Substitutions in a nanobody modelled against an acyl carrier protein

The target was an acyl carrier protein from a Betaproteobacteria bacterium, a member of the family of small proteins that shuttle acyl chains between enzymes. Its site comprised a largely hydrophobic helical face, bordered by acidic residues, and a neighboring strand with backbone groups available for hydrogen bonding. Every structure and binding outcome described here was predicted by computation, and none was measured.

Target sequence: MDTLTTVQQLIAAEAELKPEDLAPGRPLEELGVDSLSVLMVAFKIEDTFGVKMPEDRVPLRTLQDIADLVDRLVAEQSANRSSTK

Starting nanobody: QVQLQESGGGTVQPGGSLKLSCSAAPEVIRGVDVMGWFRQAPGQEREFVAGIAWDSGRTYYADSVKGRFTISRDNAMNAVYLQMNSVKAEDTAVYYCAAFEVRLDDLWWRRLSYWGQGTQVTVSS

A model of the two together, with the target as the first chain:
Amino acid sequence: MDTLTTVQQLIAAEAELKPEDLAPGRPLEELGVDSLSVLMVAFKIEDTFGVKMPEDRVPLRTLQDIADLVDRLVAEQSANRSSTK
Amino acid sequence: QVQLQESGGGTVQPGGSLKLSCSAAPEVIRGVDVMGWFRQAPGQEREFVAGIAWDSGRTYYADSVKGRFTISRDNAMNAVYLQMNSVKAEDTAVYYCAAFEVRLDDLWWRRLSYWGQGTQVTVSS
Repeated sequence: MDTLTTVQQLIAAEAELKPEDLAPGRPLEELGVDSLSVLMVAFKIEDTFGVKMPEDRVPLRTLQDIADLVDRLVAEQSANRSSTK
Repeated sequence: QVQLQESGGGTVQPGGSLKLSCSAAPEVIRGVDVMGWFRQAPGQEREFVAGIAWDSGRTYYADSVKGRFTISRDNAMNAVYLQMNSVKAEDTAVYYCAAFEVRLDDLWWRRLSYWGQGTQVTVSS
């Protein structure tokens, strides 16, 4: 399962939305998720992909932007932590 | 000046109850979006326990504590609480209060976090 599909499922489950309502280009602000849901999705992404989300402000407007960020973090951090966390 | 201060830890028997408290400094509350509790047992990574959205009061629980623990807040006291019921040996850990600013404007991701020093909870027969 690719990164985008996995992220769609995590967000859909957390926000109680159907995956088909999560178009990749749709602005995240339009999804009606609150700060608690955002935080929980971030934690679930970290656990699912074995990554740490950035400390700095990151421009993420859409679901596709999240998937692209996760792909970059996996490539970057798996090179540094190939055996354990 | 401490930004987050936990209290209420101690020893409790399996099946018992304990209430943790966390008071937040005004500068933490001013910007807070979510407050929550994490825990860390020896040899394990810190794990999420429960969270509460400051504005709405909506709550979220880790599966391992659902139905047993309750998070709540008191706006007048700038405080958040964790009521622990039906405790189990696996609940033994240092419990940390945390506060988060999580913004979703043109950035869905910005996380600024504050952490307390932790309070020990020990579940023993």

Numbering is sequential along each chain and follows no antibody scheme. Target residues are labelled as such, and all others belong to the nanobody.

In the starting model, the three binding loops, CDR1 to CDR3, gathered around target L36 and L39, while framework F38 and F48 covered target F43 and M40. CDR3 also ran alongside the target strand. Each round was compared with the incumbent, the best design up to that point.

Round 1 made E101G and L107I in CDR3, and computed binding went down. Position 101 had no lasting target contact before or after, and isoleucine at 107, like leucine, only grazed the area around target L60. However, V102 lost its backbone hydrogen bond to target S35, and W109 stopped packing against target V58. This suggested an indirect effect on loop shape, and the pair was dropped.

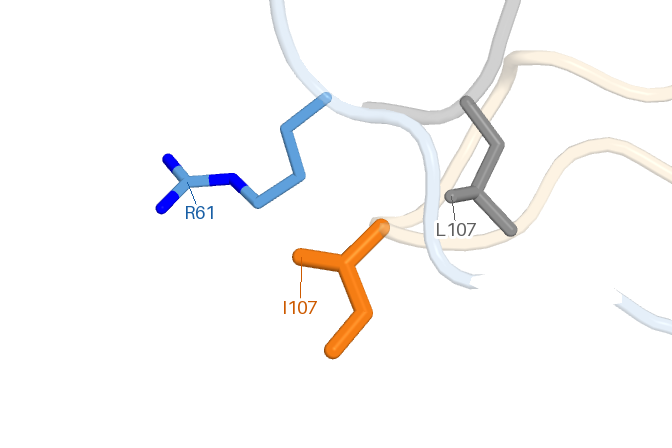
L107I near target R61, with the old binder laid onto the new pose, the old side chain gray, the new one orange and the target blue. In every panel, a dashed line is a polar contact in that particular model; only those that persist from model to model count as bonds in the text.

Round 2 paired D105T with L107I in CDR3 and left computed binding about the same. Both positions stayed peripheral, with threonine adding a faint contact to target L60 and isoleucine one to target R61. L104 settled against target L28 without evident benefit, so the starting design remained the incumbent.

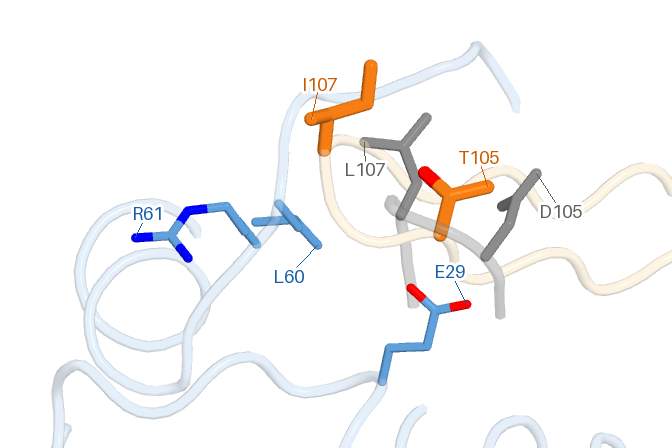
L107I and D105T near target E29, L60 and R61, with the old binder laid onto the new pose.

Round 3 combined A53N in CDR2 with W109F and R111L in CDR3, and the modelled interface improved. Position 53 exchanged packing against target L36 for a hydrogen bond to target D34, a natural partner for an amide. F109 gave up tryptophan's contacts with target A42 and P54 but kept its backbone bond to target V58 and its packing against target V58 and L60. Position 111 traded a salt bridge to target E46 for hydrophobic contact with target L39. L107 now made the backbone bond to target L60 originally supplied by W108, suggesting that the loop had reseated. All three substitutions were kept, their separate contributions unknown.

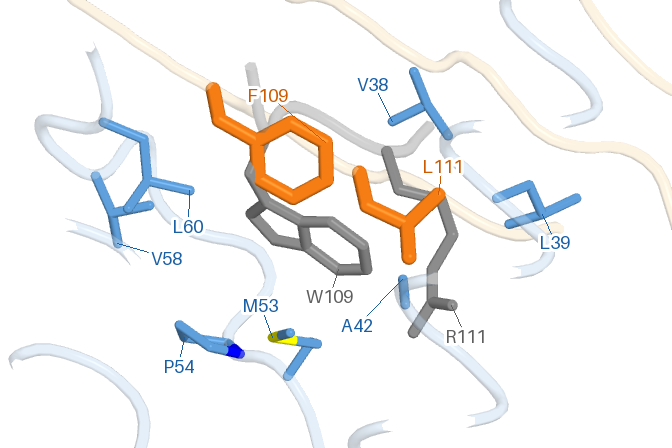
W109F and R111L among target L39, A42, P54, V58 and L60.

Round 4 introduced W108L and F109R in CDR3, which the calculation disfavored. The aromatic pair had covered target R57 through L60. Leucine merely brushed target D56, arginine found no stable partner, and the pose shifted, with the backbone bonds to target V58 and L60 gone. A charged side chain probably suited the nonpolar patch poorly, although losing the ring at 108 may also have mattered. Neither was retained.

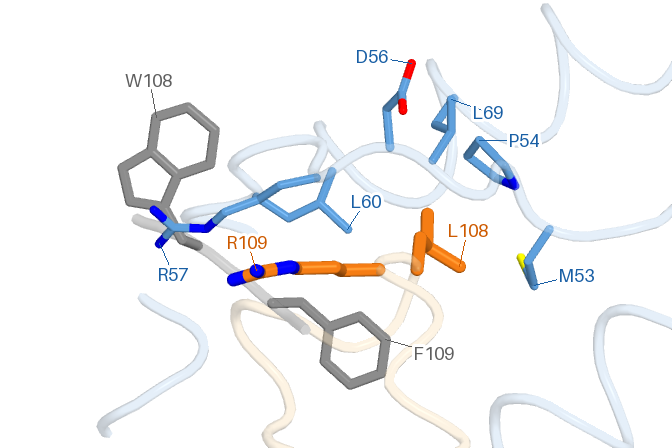
F109R and W108L near target D56, R57 and L60, with the old binder laid onto the new pose.

In round 5, the CDR3 variant L107A with F109M underperformed in silico and was set aside. Both backbone bonds survived, methionine lay against target V58 and L60 as phenylalanine had, and N53 gained a hydrogen bond to target S35. The contacts did not explain the decline.

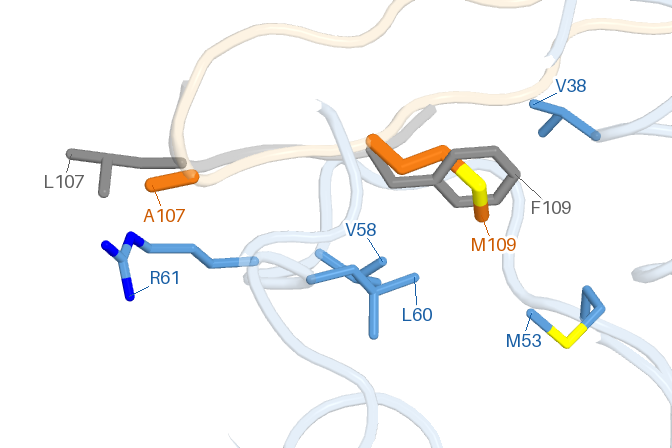
F109M and L107A beside target V38, M53, V58 and L60.

Round 6 brought F100Y and L107G into CDR3, and computed binding went up. Tyrosine preserved the aromatic contact with target L39 and F43. Glycine preserved the bond to target L60, which required only backbone atoms. Meanwhile, D106 no longer sat close to the similarly charged target E29. Reduced repulsion may have helped, but neither substitution was tested alone. Both entered the incumbent.

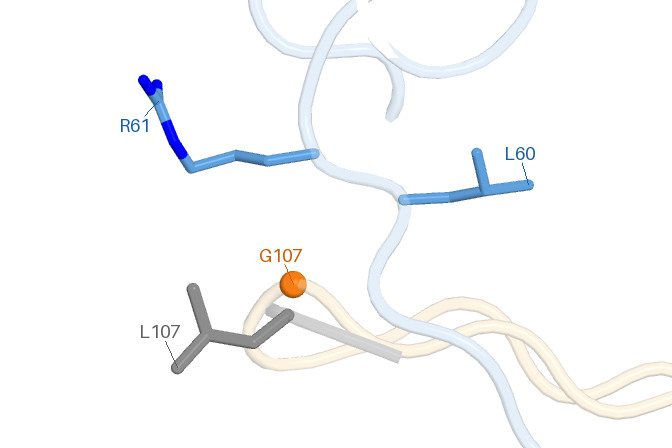
L107G beside target L60 and R61.

With L104R and D105S in CDR3, round 7 performed about as well as the incumbent in silico. Arginine replaced leucine's packing against target L28 with hydrogen bonds to target S35 and the backbone of target V33. Serine lost a marginal contact with target E29, and W108 came away from target V58 and P59. The polar gains may have offset the lost packing, and the incumbent stood.

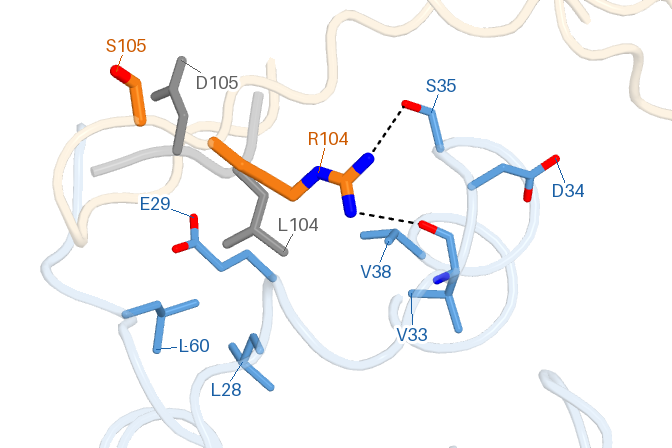
L104R and D105S near target L28, E29, V33 and S35.

Round 8 tried Y100W, D105R and F109V in CDR3, and the modelled interface deteriorated. Tryptophan still covered target L39 and F43, while arginine formed no salt bridge with nearby target E29. Valine kept the backbone bond to target V58 but no longer packed against it, plausibly because it was too short. New hydrogen bonds elsewhere, to target E29, K44 and E55, did not rescue the variant, which was discarded.

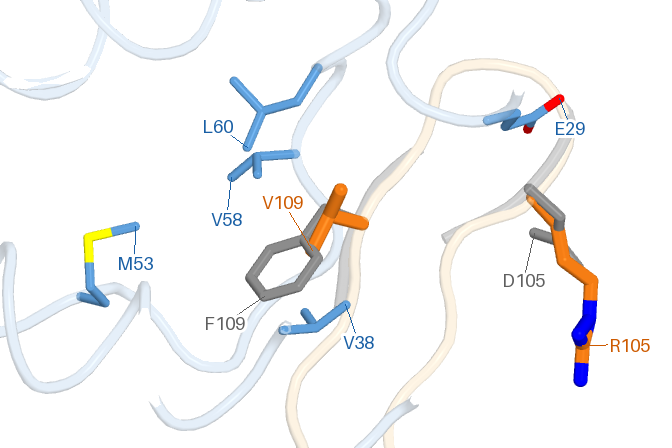
F109V and D105R with target E29, V58 and L60.

Round 9 placed Y100I and L104K in CDR3, and computed binding fell sharply. Tyrosine had rested against target L39 and F43, and leucine against target L28. The variant could not be positioned reliably, so its contacts were unknown. Removing a ring or charging a hydrophobic contact could each have been costly, and neither substitution was kept.

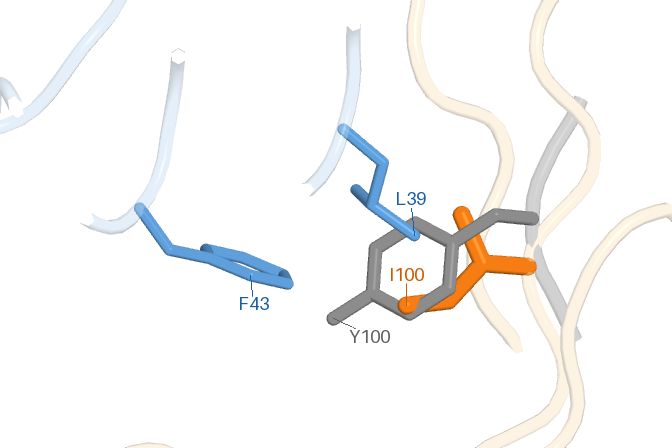
Y100I with target L39 and F43.

Round 10 joined V34S in CDR1 to Y100F and G107I in CDR3, a set strongly disfavored by the calculation and not adopted. Again the pose was too uncertain to interpret. Phenylalanine at 100 and isoleucine at 107 had both appeared in earlier models with defined poses. Suspicion therefore fell, without proof, on placing a small polar serine where valine had nestled against target S35, L36 and L39.

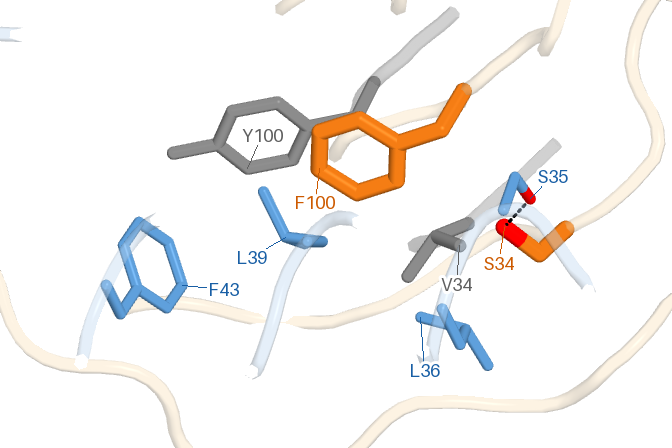
V34S and Y100F with target S35, L36, L39 and F43.

In round 11, W108Y and R110P in CDR3 underperformed badly in silico. Tyrosine only skimmed target R57, V58 and P59, where tryptophan had packed, and F109 lost its packing against target V58. Proline stayed against target R57 but lacked arginine's hydrogen bond to the backbone of target E55. Its constrained backbone may have distorted the loop, though this round could not separate the two substitutions. The incumbent was unchanged.

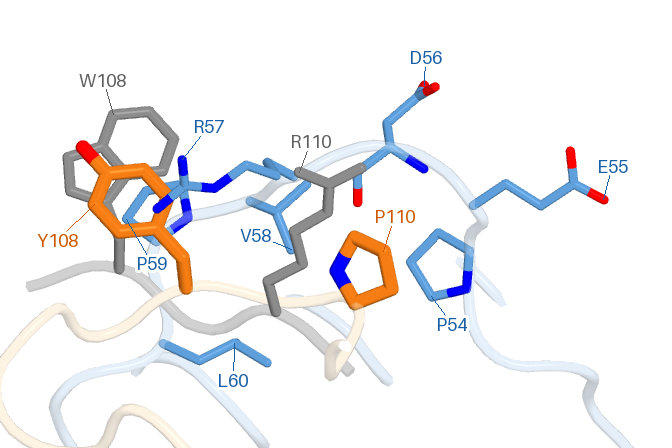
W108Y and R110P along target P54 through L60.

Round 12 made R58H in CDR2 and G107E in CDR3, lowering computed binding. Arginine had formed a salt bridge with target D34 and a hydrogen bond with target S37, and the shorter, mostly neutral histidine made neither. Glutamate maintained the backbone bond to target L60, but N53 lost its bond to target D34 and W108 loosened from target V58 and P59. The broken polar network was a likely contributor, and the pair was rejected.

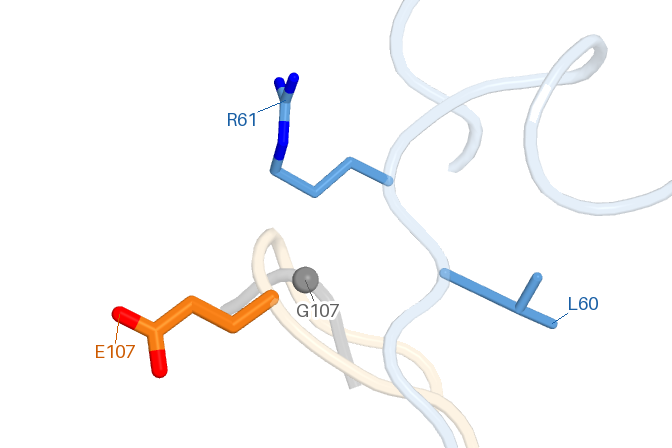
G107E beside target L60 and R61.

Round 13 spanned all three loops with V34M, R58L and L112F, and the calculation heavily disfavored it. No trustworthy pose emerged. Leucine could not have reproduced arginine's bonds to target D34 and S37, and methionine may have crowded valine's place beside target L36 and L39. L112 had made only glancing contact with target E55. The cause remained unresolved, and nothing was carried forward.

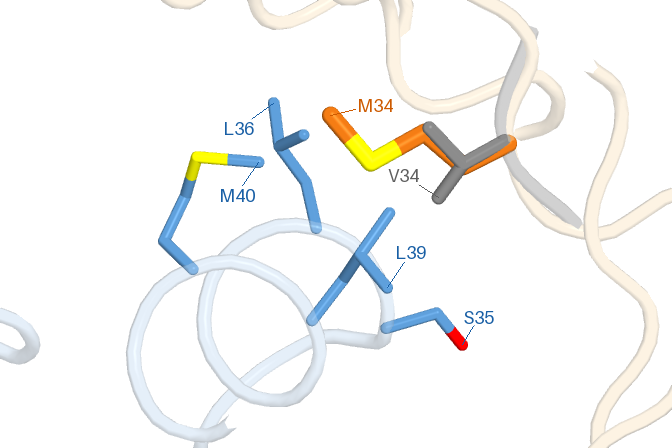
V34M near target S35, L36, L39 and M40, with the variant laid onto the earlier design's pose.

Round 14 combined D33Y in CDR1 with G107R and W108V in CDR3, and the modelled interface deteriorated greatly. Tyrosine met target S35 as aspartate had. Arginine retained the backbone bond to target L60 but brought positive charge against target R61. Valine reached only target R57, and F109 lost its packing against target V58. Repulsion and thinner coverage of the strand probably outweighed new contacts by V102 and F109. The incumbent stayed.

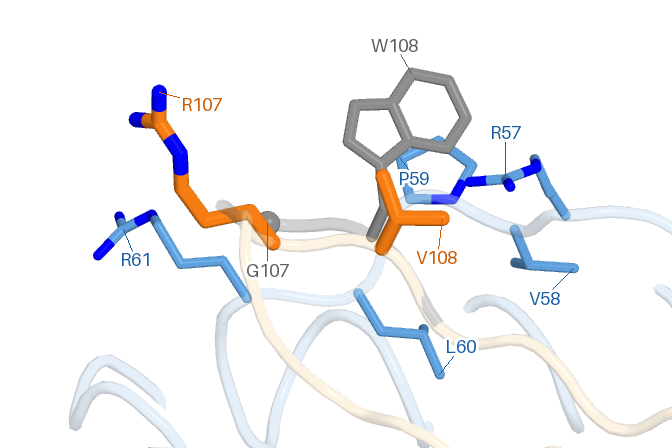
G107R and W108V along target R57 through R61.

Round 15 tested W108Y and R110T in CDR3, and the variant outperformed the incumbent in silico. Tyrosine matched tryptophan's packing against target R57, V58 and P59. Threonine lost the bond to target E55 and sat loosely by target D56 and R57. V102 gained a backbone bond to target S35 and contact with target L39, which L111 relinquished. D106 again approached target E29, so that repulsion was evidently tolerable. The variant differed from round 11 only at 110, implicating proline in that decline. Both substitutions were adopted.

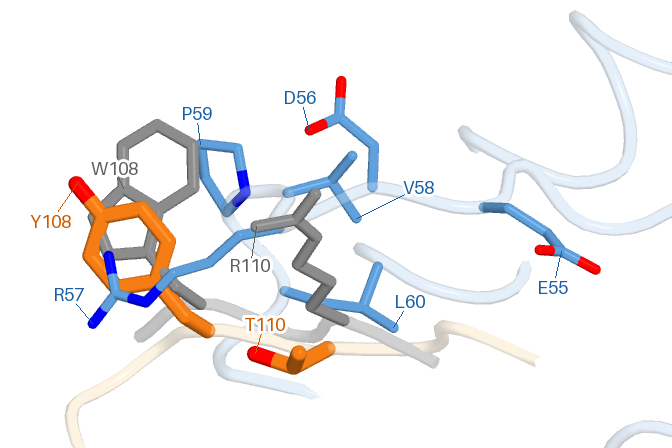
W108Y and R110T along target E55 through L60.

Round 16 introduced D55S in CDR2 with D105S and D106G in CDR3, and computed binding was essentially unchanged. Position 55 still had no consistent partner, and 105 stayed at the fringe of target E29. Glycine removed the like-charge pairing with target E29 while keeping the backbone bond to it, again suggesting that the repulsion cost little. The set was not kept.

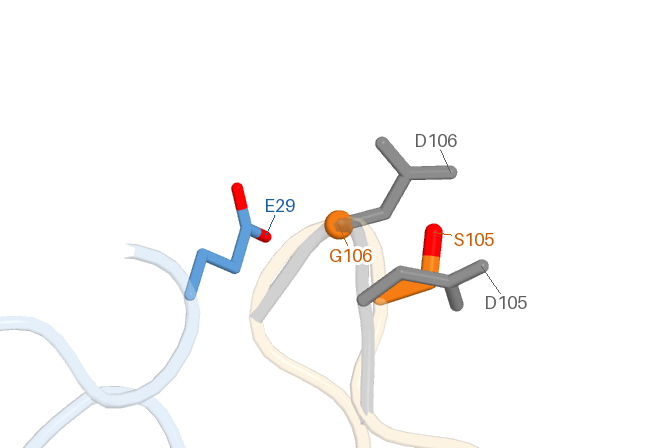
D106G and D105S beside target E29.

Round 17 made D33N in CDR1 and G51E in CDR2, and computed binding dropped steeply. Asparagine held target S35 more loosely than aspartate had. Glutamate put bulk and charge near hydrophobic target L36, L39, M40 and F43, where glycine had needed almost no room. That mismatch probably explained why F48 parted from target F43, N53 lost its bond to target D34, and V102 lost its bond to target S35. The variant was discarded.

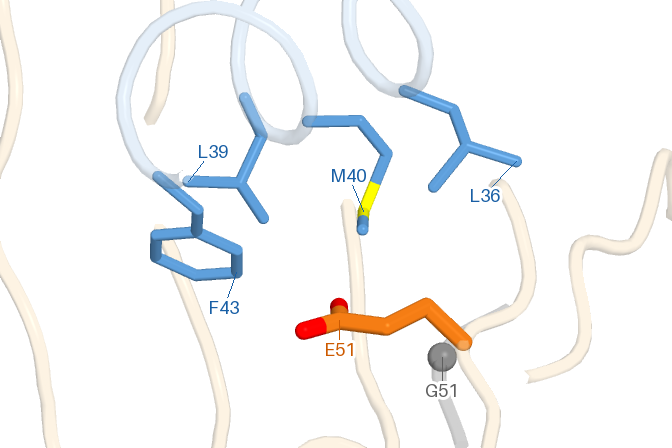
G51E near target L36, L39, M40 and F43.

The best design overall came from round 15. It carried A53N, F100Y, L107G, W108Y, W109F, R110T and R111L, had a confidently predicted interface, and far outperformed the starting nanobody in silico.

Final nanobody: QVQLQESGGGTVQPGGSLKLSCSAAPEVIRGVDVMGWFRQAPGQEREFVAGINWDSGRTYYADSVKGRFTISRDNAMNAVYLQMNSVKAEDTAVYYCAAYEVRLDDGYFTLLSYWGQGTQVTVSS

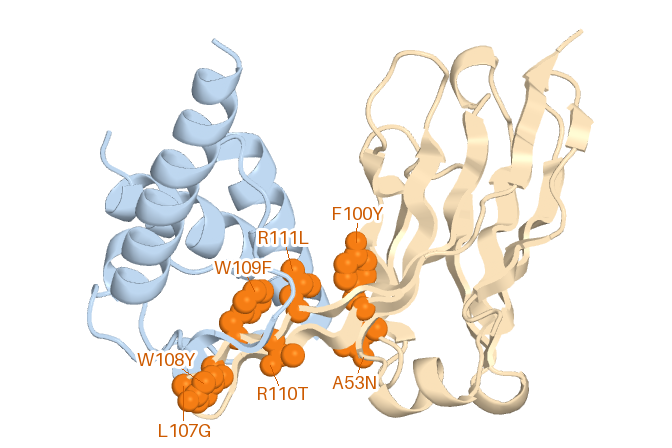
The final complex, with the target pale blue, the nanobody pale orange and side chains that differ from the start as orange spheres.

Against this target, the predictions favored nonpolar cover for the helical face at target L36, L39, M40 and F43. That came from compact V34 and V102 and aromatic F38, F48, Y60 and Y100. At the polar edge, they favored a long, positive R58 and a hydrogen-bonding N53 facing target D34. Along the strand, they favored backbone bonds from G107 and F109 to target L60 and V58, with aromatic rings at both 108 and 109. Threonine was accommodated at 110, and positions 55, 105 and 106 tolerated small neutral residues.

The calculation disfavored variants that put charge at 51 or 109, placed arginine at 107 beside target R61, introduced proline at 110, replaced V34 or R58, or removed the ring at 100, 108 or 109. Because substitutions came in groups, most of these preferences remained inferences about individual positions.